# A minibinder for sporulation protein YabP

The target is sporulation protein YabP from the Terrabacteria group, possibly a single domain of it.

Target sequence: MDNRLESVTLISEIKLNDRKKVSLSGLKKLVSFDPEEFVMDTNLGPLVLKGSNLEIVKLDIIDGNLQIKGKINSLVYLDGKDSKKDNGILAKLFK

Starting binder sequence: MEEEEISLEEAEELLKQNFYLFLVEGEDPNEIDVYLAGSIEDAKELISLFQEEPPRTIVYLGEEAEEELKEAIREARENGKYLNIRFVRVR

A model of the two together, with the target as the first chain:
Amino acid sequence: MDNRLESVTLISEIKLNDRKKVSLSGLKKLVSFDPEEFVMDTNLGPLVLKGSNLEIVKLDIIDGNLQIKGKINSLVYLDGKDSKKDNGILAKLFK
Amino acid sequence: MEEEEISLEEAEELLKQNFYLFLVEGEDPNEIDVYLAGSIEDAKELISLFQEEPPRTIVYLGEEAEEELKEAIREARENGKYLNIRFVRVR
Repeated sequence: MDNRLESVTLISEIKLNDRKKVSLSGLKKLVSFDPEEFVMDTNLGPLVLKGSNLEIVKLDIIDGNLQIKGKINSLVYLDGKDSKKDNGILAKLFK
Repeated sequence: MEEEEISLEEAEELLKQNFYLFLVEGEDPNEIDVYLAGSIEDAKELISLFQEEPPRTIVYLGEEAEEELKEAIREARENGKYLNIRFVRVR
């Protein structure tokens, strides 16, 4: 099995230039956007970009590519996992 | 949503004013569908609509939109296709 072929088929990148431009791939849905915040659903999970004067430069809906310009403050993936698989840790602590 | 068909010359003039350009794959393979939205609010509504029932849609702003319209014209001319251009307001 060739790891290079697997790397080529993984399409999820974020490029941040000078805190002024973000190019990203793997976009499943642009959930909402305004000049301060972009909320995106991506192949790697929900992603929130915060900044000021944010504008779309290019959005390719089918291919899932998005270019944003503006002042970038943060990029945060939101893990929406419900992590309550086993909640016996309290019992262990009170032994 | 309100749509108005416009000429290529009208579209070129409007794009000088920072309109959003939507290049949309139509049902007819001989057409290239183009939408212009005149405000960010109109563009937001169109993006939301296209994401739920997606033809292939690429959105451009400002100078990028003007350049991309020129490319769409060239492509249509080379392939014998018609540009179907609409001005859209969602209010």

Every structure and binding outcome described here comes from prediction, and none has been measured.

## The contact helix and the paired strand

Trial 1 combines the binder mutations Q51->V, I58->H and V59->Q. Q51, in the second helix, lies against target K29, L30 and I61 and hydrogen-bonds to the L30 backbone. In the fourth strand, I58 touches target K58, and V59 pairs backbone to backbone with target L59. The combination is predicted to impair binding severely. No reliable placement of the binder emerges, and the loss cannot be assigned to any one mutation.

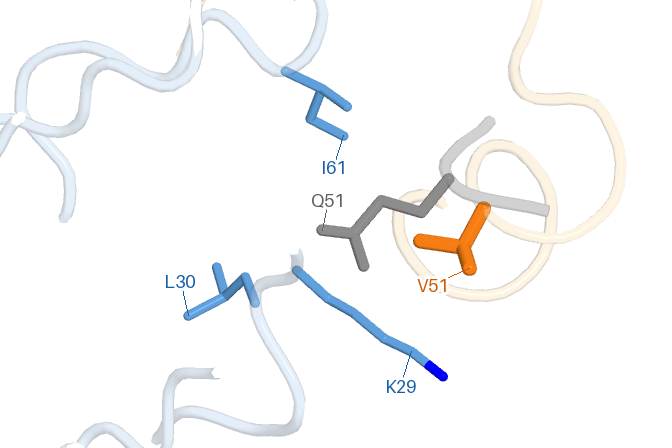
Q51->V beside target K29, L30 and I61, with the old side chain gray, the new one orange and target residues blue. Dashes in these pictures mark polar contacts in a single prediction; the text counts only contacts that most of the models share.

Trial 2 makes Q51->T alone, replacing the amide that bonds to target L30. Predicted binding is greatly impaired, and the binder finds no dependable position. Threonine can form hydrogen bonds but is probably too short to make this one.

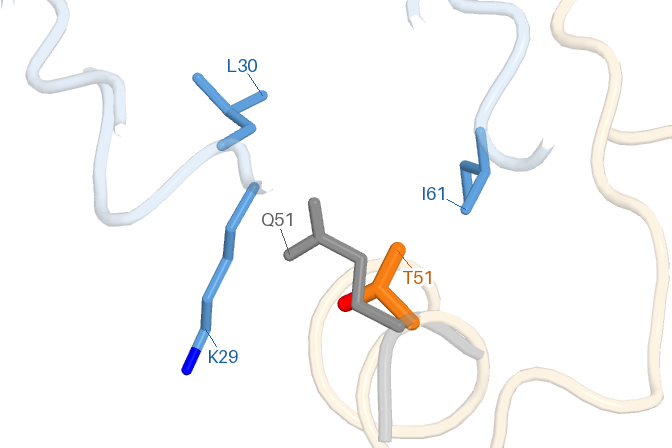
Q51->T, laid onto the parent's pose, with target K29, L30 and I61.

One helical turn away, trial 3 applies I47->T to a residue resting on target F33 and L59. This is predicted to impair binding. T47 keeps F33 but loses L59, and binder Q51 loses touch with target K29. The smaller, more polar side chain probably covers this hydrophobic patch less well.

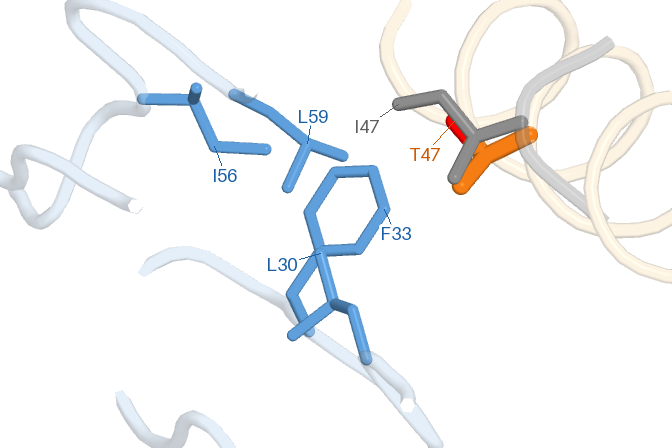
I47->T among target L30, F33, I56 and L59.

Trial 4 joins K44->V, Q51->M and V59->Y. Binder K44, also in the second helix, leans on target F33 and hydrogen-bonds to its backbone, while Q51 and V59 bond to target L30 and L59 respectively. A large impairment of binding is predicted, with no trustworthy complex to inspect. Removing the helix's hydrogen-bonding side chains may contribute, but so may the bulky tyrosine.

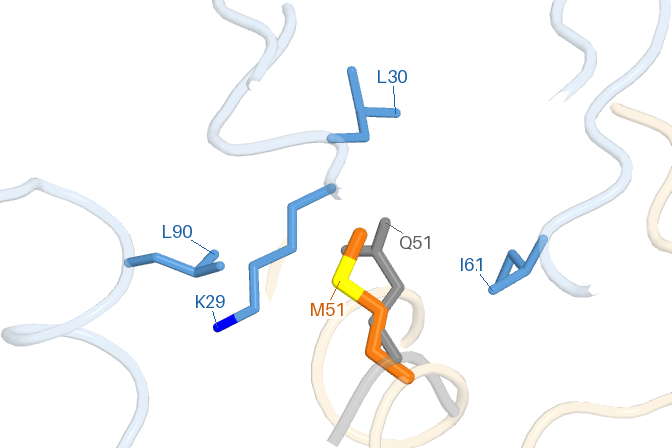
Q51->M with target K29, L30, I61 and L90.

## The strand and its flanking loops

Trial 5, still on the starting sequence, makes L61->S just past the fourth strand, where the leucine touches target E55. The mutation is predicted to improve binding and enters the parent sequence, on which further trials build. S61 hydrogen-bonds to the backbone of target I56, plausibly a better match than a hydrocarbon beside an acidic residue. Binder Y20 also gains contact with target F33.

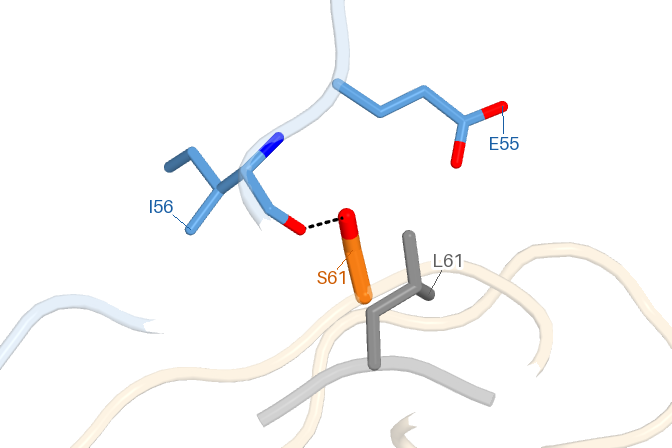
L61->S beside target E55 and I56.

Trial 6 brings together L8->I in the first helix and G38->V and P55->V in loops. L8 and G38 have no lasting contact with the target, and P55 only grazes target I62. Predicted binding improves, so all three join the parent sequence. The new residues engage the target no more than the old, and binder P54 loosens from target I62, so the contacts leave the gain unexplained.

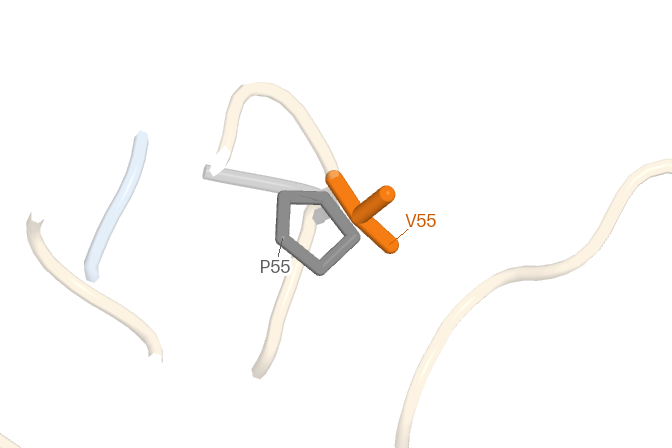
P55->V, with no target residue near enough to draw.

Trial 7 makes V55->Y, R56->N and V59->F. Binder V55 brushes target I62, loop residue R56 lies on I62 and forms salt bridges with target D60 and D63, and V59 both pairs with and rests against target L59. The set is predicted to impair binding. F59 keeps the pairing and reaches target I56, and binder S61 gains a backbone bond to target V57. However, N56 has no salt bridges, and binder Y20, I40 and E64 lose target F33, D34 and K69 respectively. Lost charge pairing or displacement by the larger rings could be responsible.

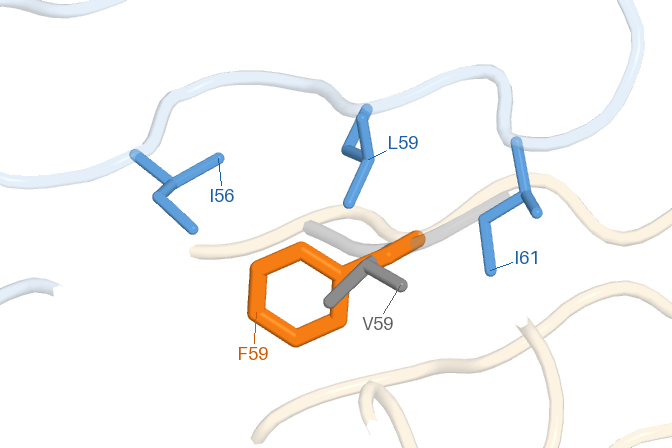
V59->F with target I56, L59 and I61.

In trial 8, V59->T swaps a methyl group for a hydroxyl on the residue paired with target L59. Binding is predicted to be sharply impaired. T59 retains its contacts, but binder T57 loses its backbone bond and packing with target I61, and binder I58 loses target D60. New contacts elsewhere with target L30 and I56 do not compensate. A polar group on this nonpolar surface may loosen one end of the strand pairing.

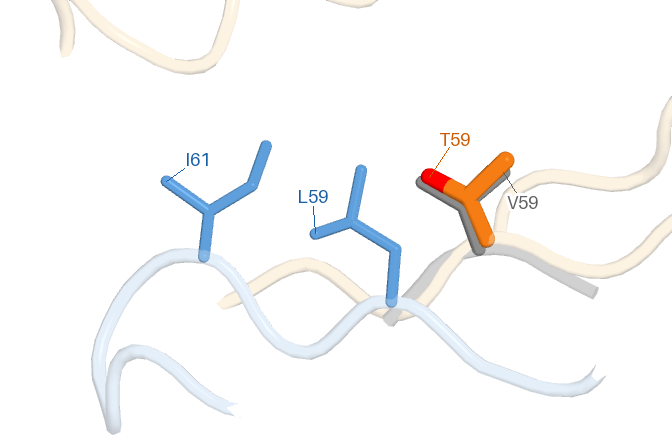
V59->T beside target L59 and I61.

## Side chains around the strand pairing

Trial 9 tests E64->N in the third helix, where the glutamate touches target V57 and forms a salt bridge with target K69. Predicted binding is essentially unchanged, and the parent sequence keeps E64. N64 only skims target E55, I56, V57 and K69, which suggests that this salt bridge adds little.

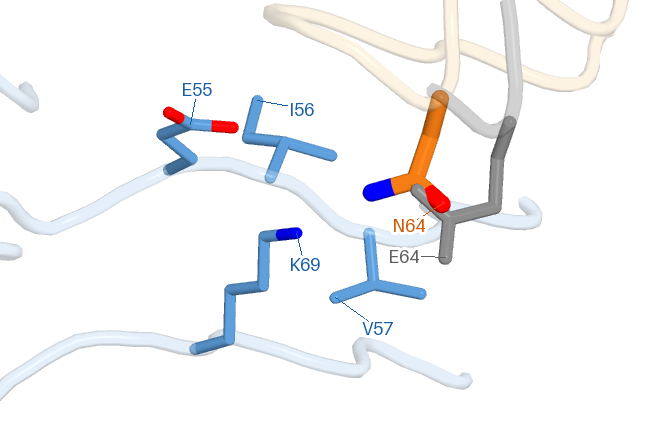
E64->N near target E55, I56, V57 and K69.

Trial 10 isolates Q51->M, at the helix position facing target K29, L30 and I61. The mutation is predicted to impair binding. Methionine keeps these neighbours and adds target L27, while binder I47 and F50 gain target L30 and I61 respectively. Its side chain cannot donate a hydrogen bond to the L30 backbone, however, and the extra packing apparently does not replace that bond.

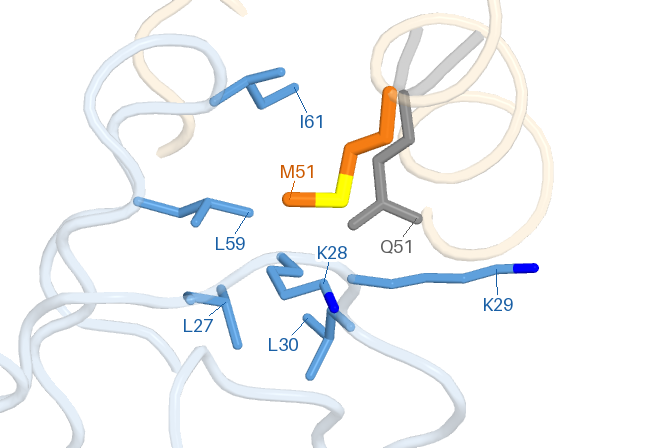
Q51->M among target L27, K28, K29, L30, L59 and I61.

Trial 11 introduces Y20->E in the second strand, where the tyrosine meets target F33. The predicted result is strongly impaired binding. E20 makes no persistent target contact, and binder E64 loses its salt bridge with target K69. Since that bridge appears dispensable in trial 9, loss of the aromatic ring is the likelier cause.

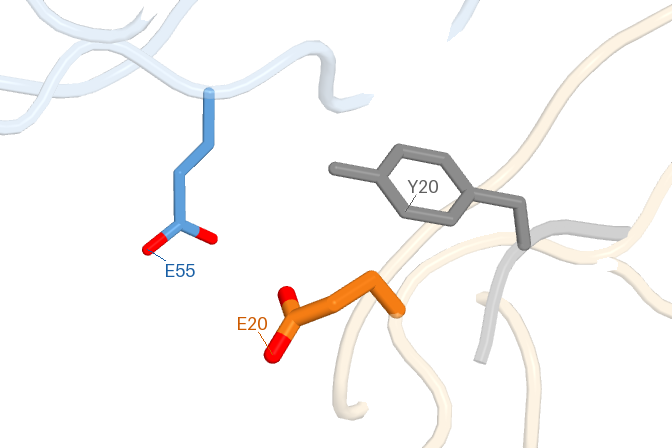
Y20->E with target E55, the old binder laid onto the new pose.

Trial 12 makes P54->G in the loop before the fourth strand, where the proline lightly touches target I62. This is predicted to improve binding, and G54 passes into the parent sequence. Glycine touches I62 just as lightly, and binder R56 loses its salt bridge with target D60 while keeping D63. The contacts do not explain the gain, though a more flexible loop might let helix and strand settle more easily.

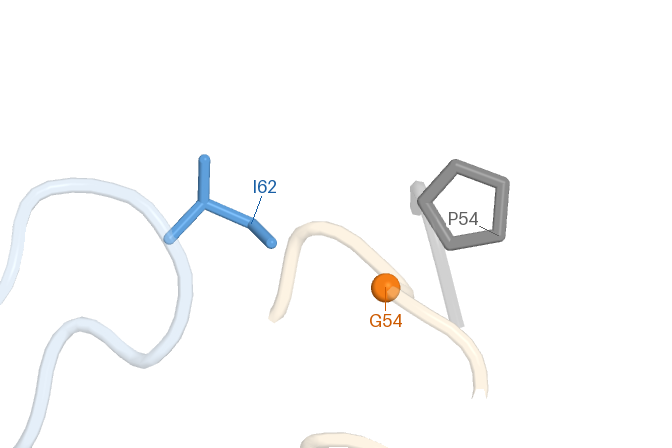
P54->G beside target I62.

Trial 13 tests Q51->V on its own, again replacing the side chain bonded to the target L30 backbone. It is predicted to impair binding greatly. V51 retains only target I61, and gains elsewhere, including binder R56's restored bridge to target D60, do not make up the loss. Like threonine, valine is short and branched near the backbone, a shape that seems especially ill suited here.

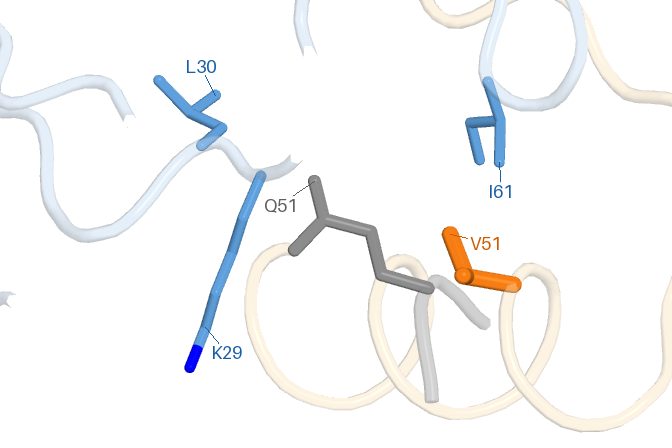
Q51->V with target K29, L30 and I61.

## The rim of the interface and the fold behind it

Trial 14 places F22->H in the second strand, at a residue with no regular target contact. Predicted binding is severely impaired, and the binder's placement becomes uncertain. Target contacts offer no explanation, but F22 may support the binder's own fold in a way the more polar histidine cannot.

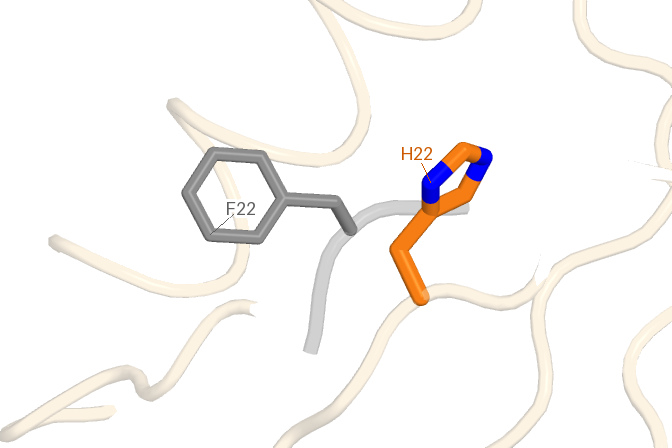
F22->H, laid onto the parent's pose, with no target residue near enough to draw.

Trial 15 makes M1->P at the binder's N terminus, which has no sustained contact with the target. Predicted binding stays about level, and the mutation is not kept. Proline does not engage the target either, consistent with a position that matters little.

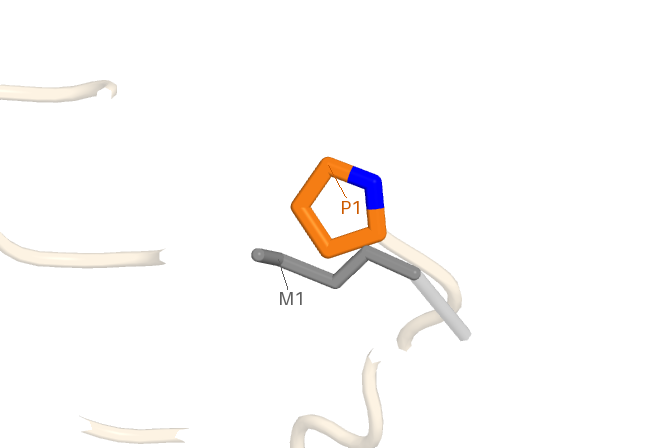
M1->P, with no target residue close enough to show.

In trial 16, E64->M replaces a glutamate that rests on target V57 in the current parent sequence. No appreciable change in binding is predicted, so E64 stays. Methionine merely grazes V57, and binder V59 loses target I61. Together with the asparagine result, this suggests a tolerant position.

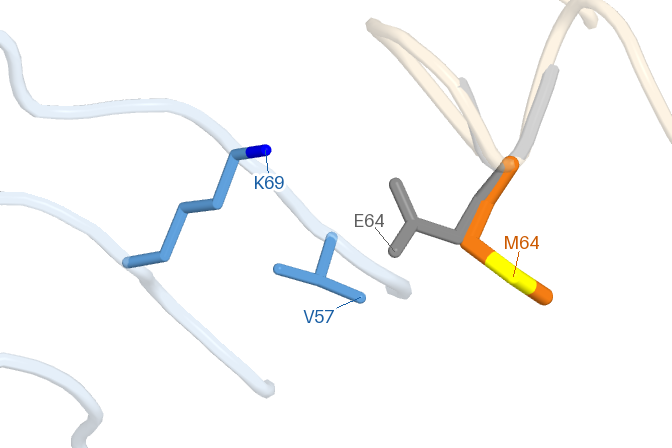
E64->M near target V57 and K69.

## The helix against the target backbone

Trial 17, Q51->G, removes the side chain that spans target K29, L30 and I61. This is predicted to impair binding. G51 has only a faint contact with I61, which binder I47 now also reaches. The missing bond to L30 is again a likely cause. Glycine costs less than valine does in the same parent sequence, hinting that branching carries a penalty of its own.

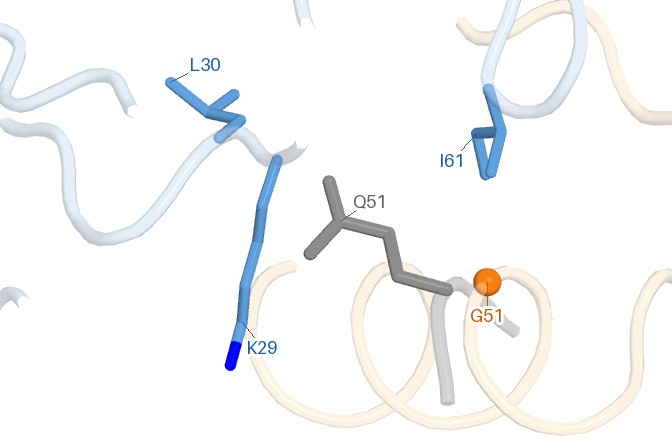
Q51->G with target K29, L30 and I61.

Trial 18 combines K44->N, Q51->M and R56->M. Binder K44 and Q51 bond to the backbones of target F33 and L30, while R56 touches target I62 and pairs with D63. Impaired binding is predicted. N44 preserves the F33 bond, M51 adds target L27, and binder A43 gains F33, but the L30 bond and the D63 salt bridge disappear. Q51->M is unfavorable alone and could account for the result, leaving the other mutations' effects unresolved.

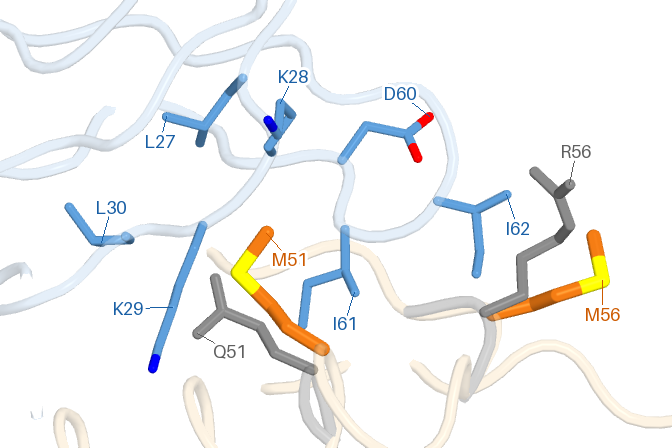
Q51->M and R56->M with target L27, K28, K29, L30, D60, I61 and I62.

## What YabP asks of a binder

The best design comes from trial 12 and carries L8->I, G38->V, P54->G, P55->V and L61->S. Together these are predicted to improve binding greatly over the start, with a confidently modelled interface.

Final binder sequence: MEEEEISIEEAEELLKQNFYLFLVEGEDPNEIDVYLAVSIEDAKELISLFQEEGVRTIVYSGEEAEEELKEAIREARENGKYLNIRFVRVR

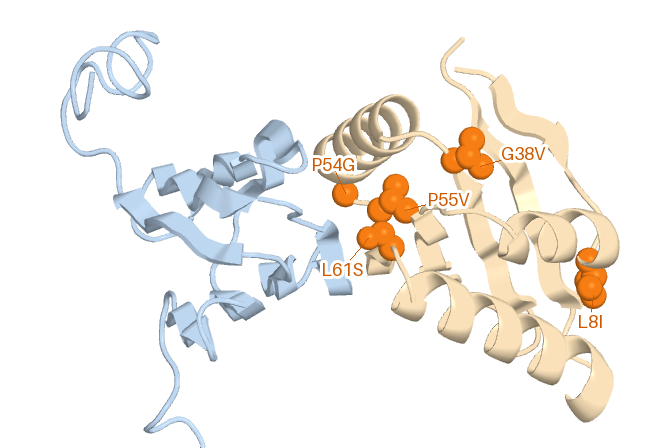
The final complex, with the target pale blue, the binder pale orange and side chains that differ from the start as orange spheres.

The predictions favor a binder strand whose T57 and V59 pair with the backbones of target I61 and L59, with a compact nonpolar side chain at 59. They favor glycine at 54 before this strand and serine at 61 after it, where it bonds to the target I56 backbone. Binder R56 pairs with target D63, though its contribution is never isolated.

Alongside the strand, the favored binder covers target F33 with aromatic Y20, aliphatic I40 and I47, and K44, which also bonds to its backbone. Glutamine at binder position 51, bonded to the target L30 backbone, outperforms every replacement tried, whereas positions 1 and 64 appear tolerant. The predictions argue against short branched residues at binder position 51, threonine at 47 or 59, glutamate at 20, and histidine at 22, even though F22 itself makes no steady contact with the target.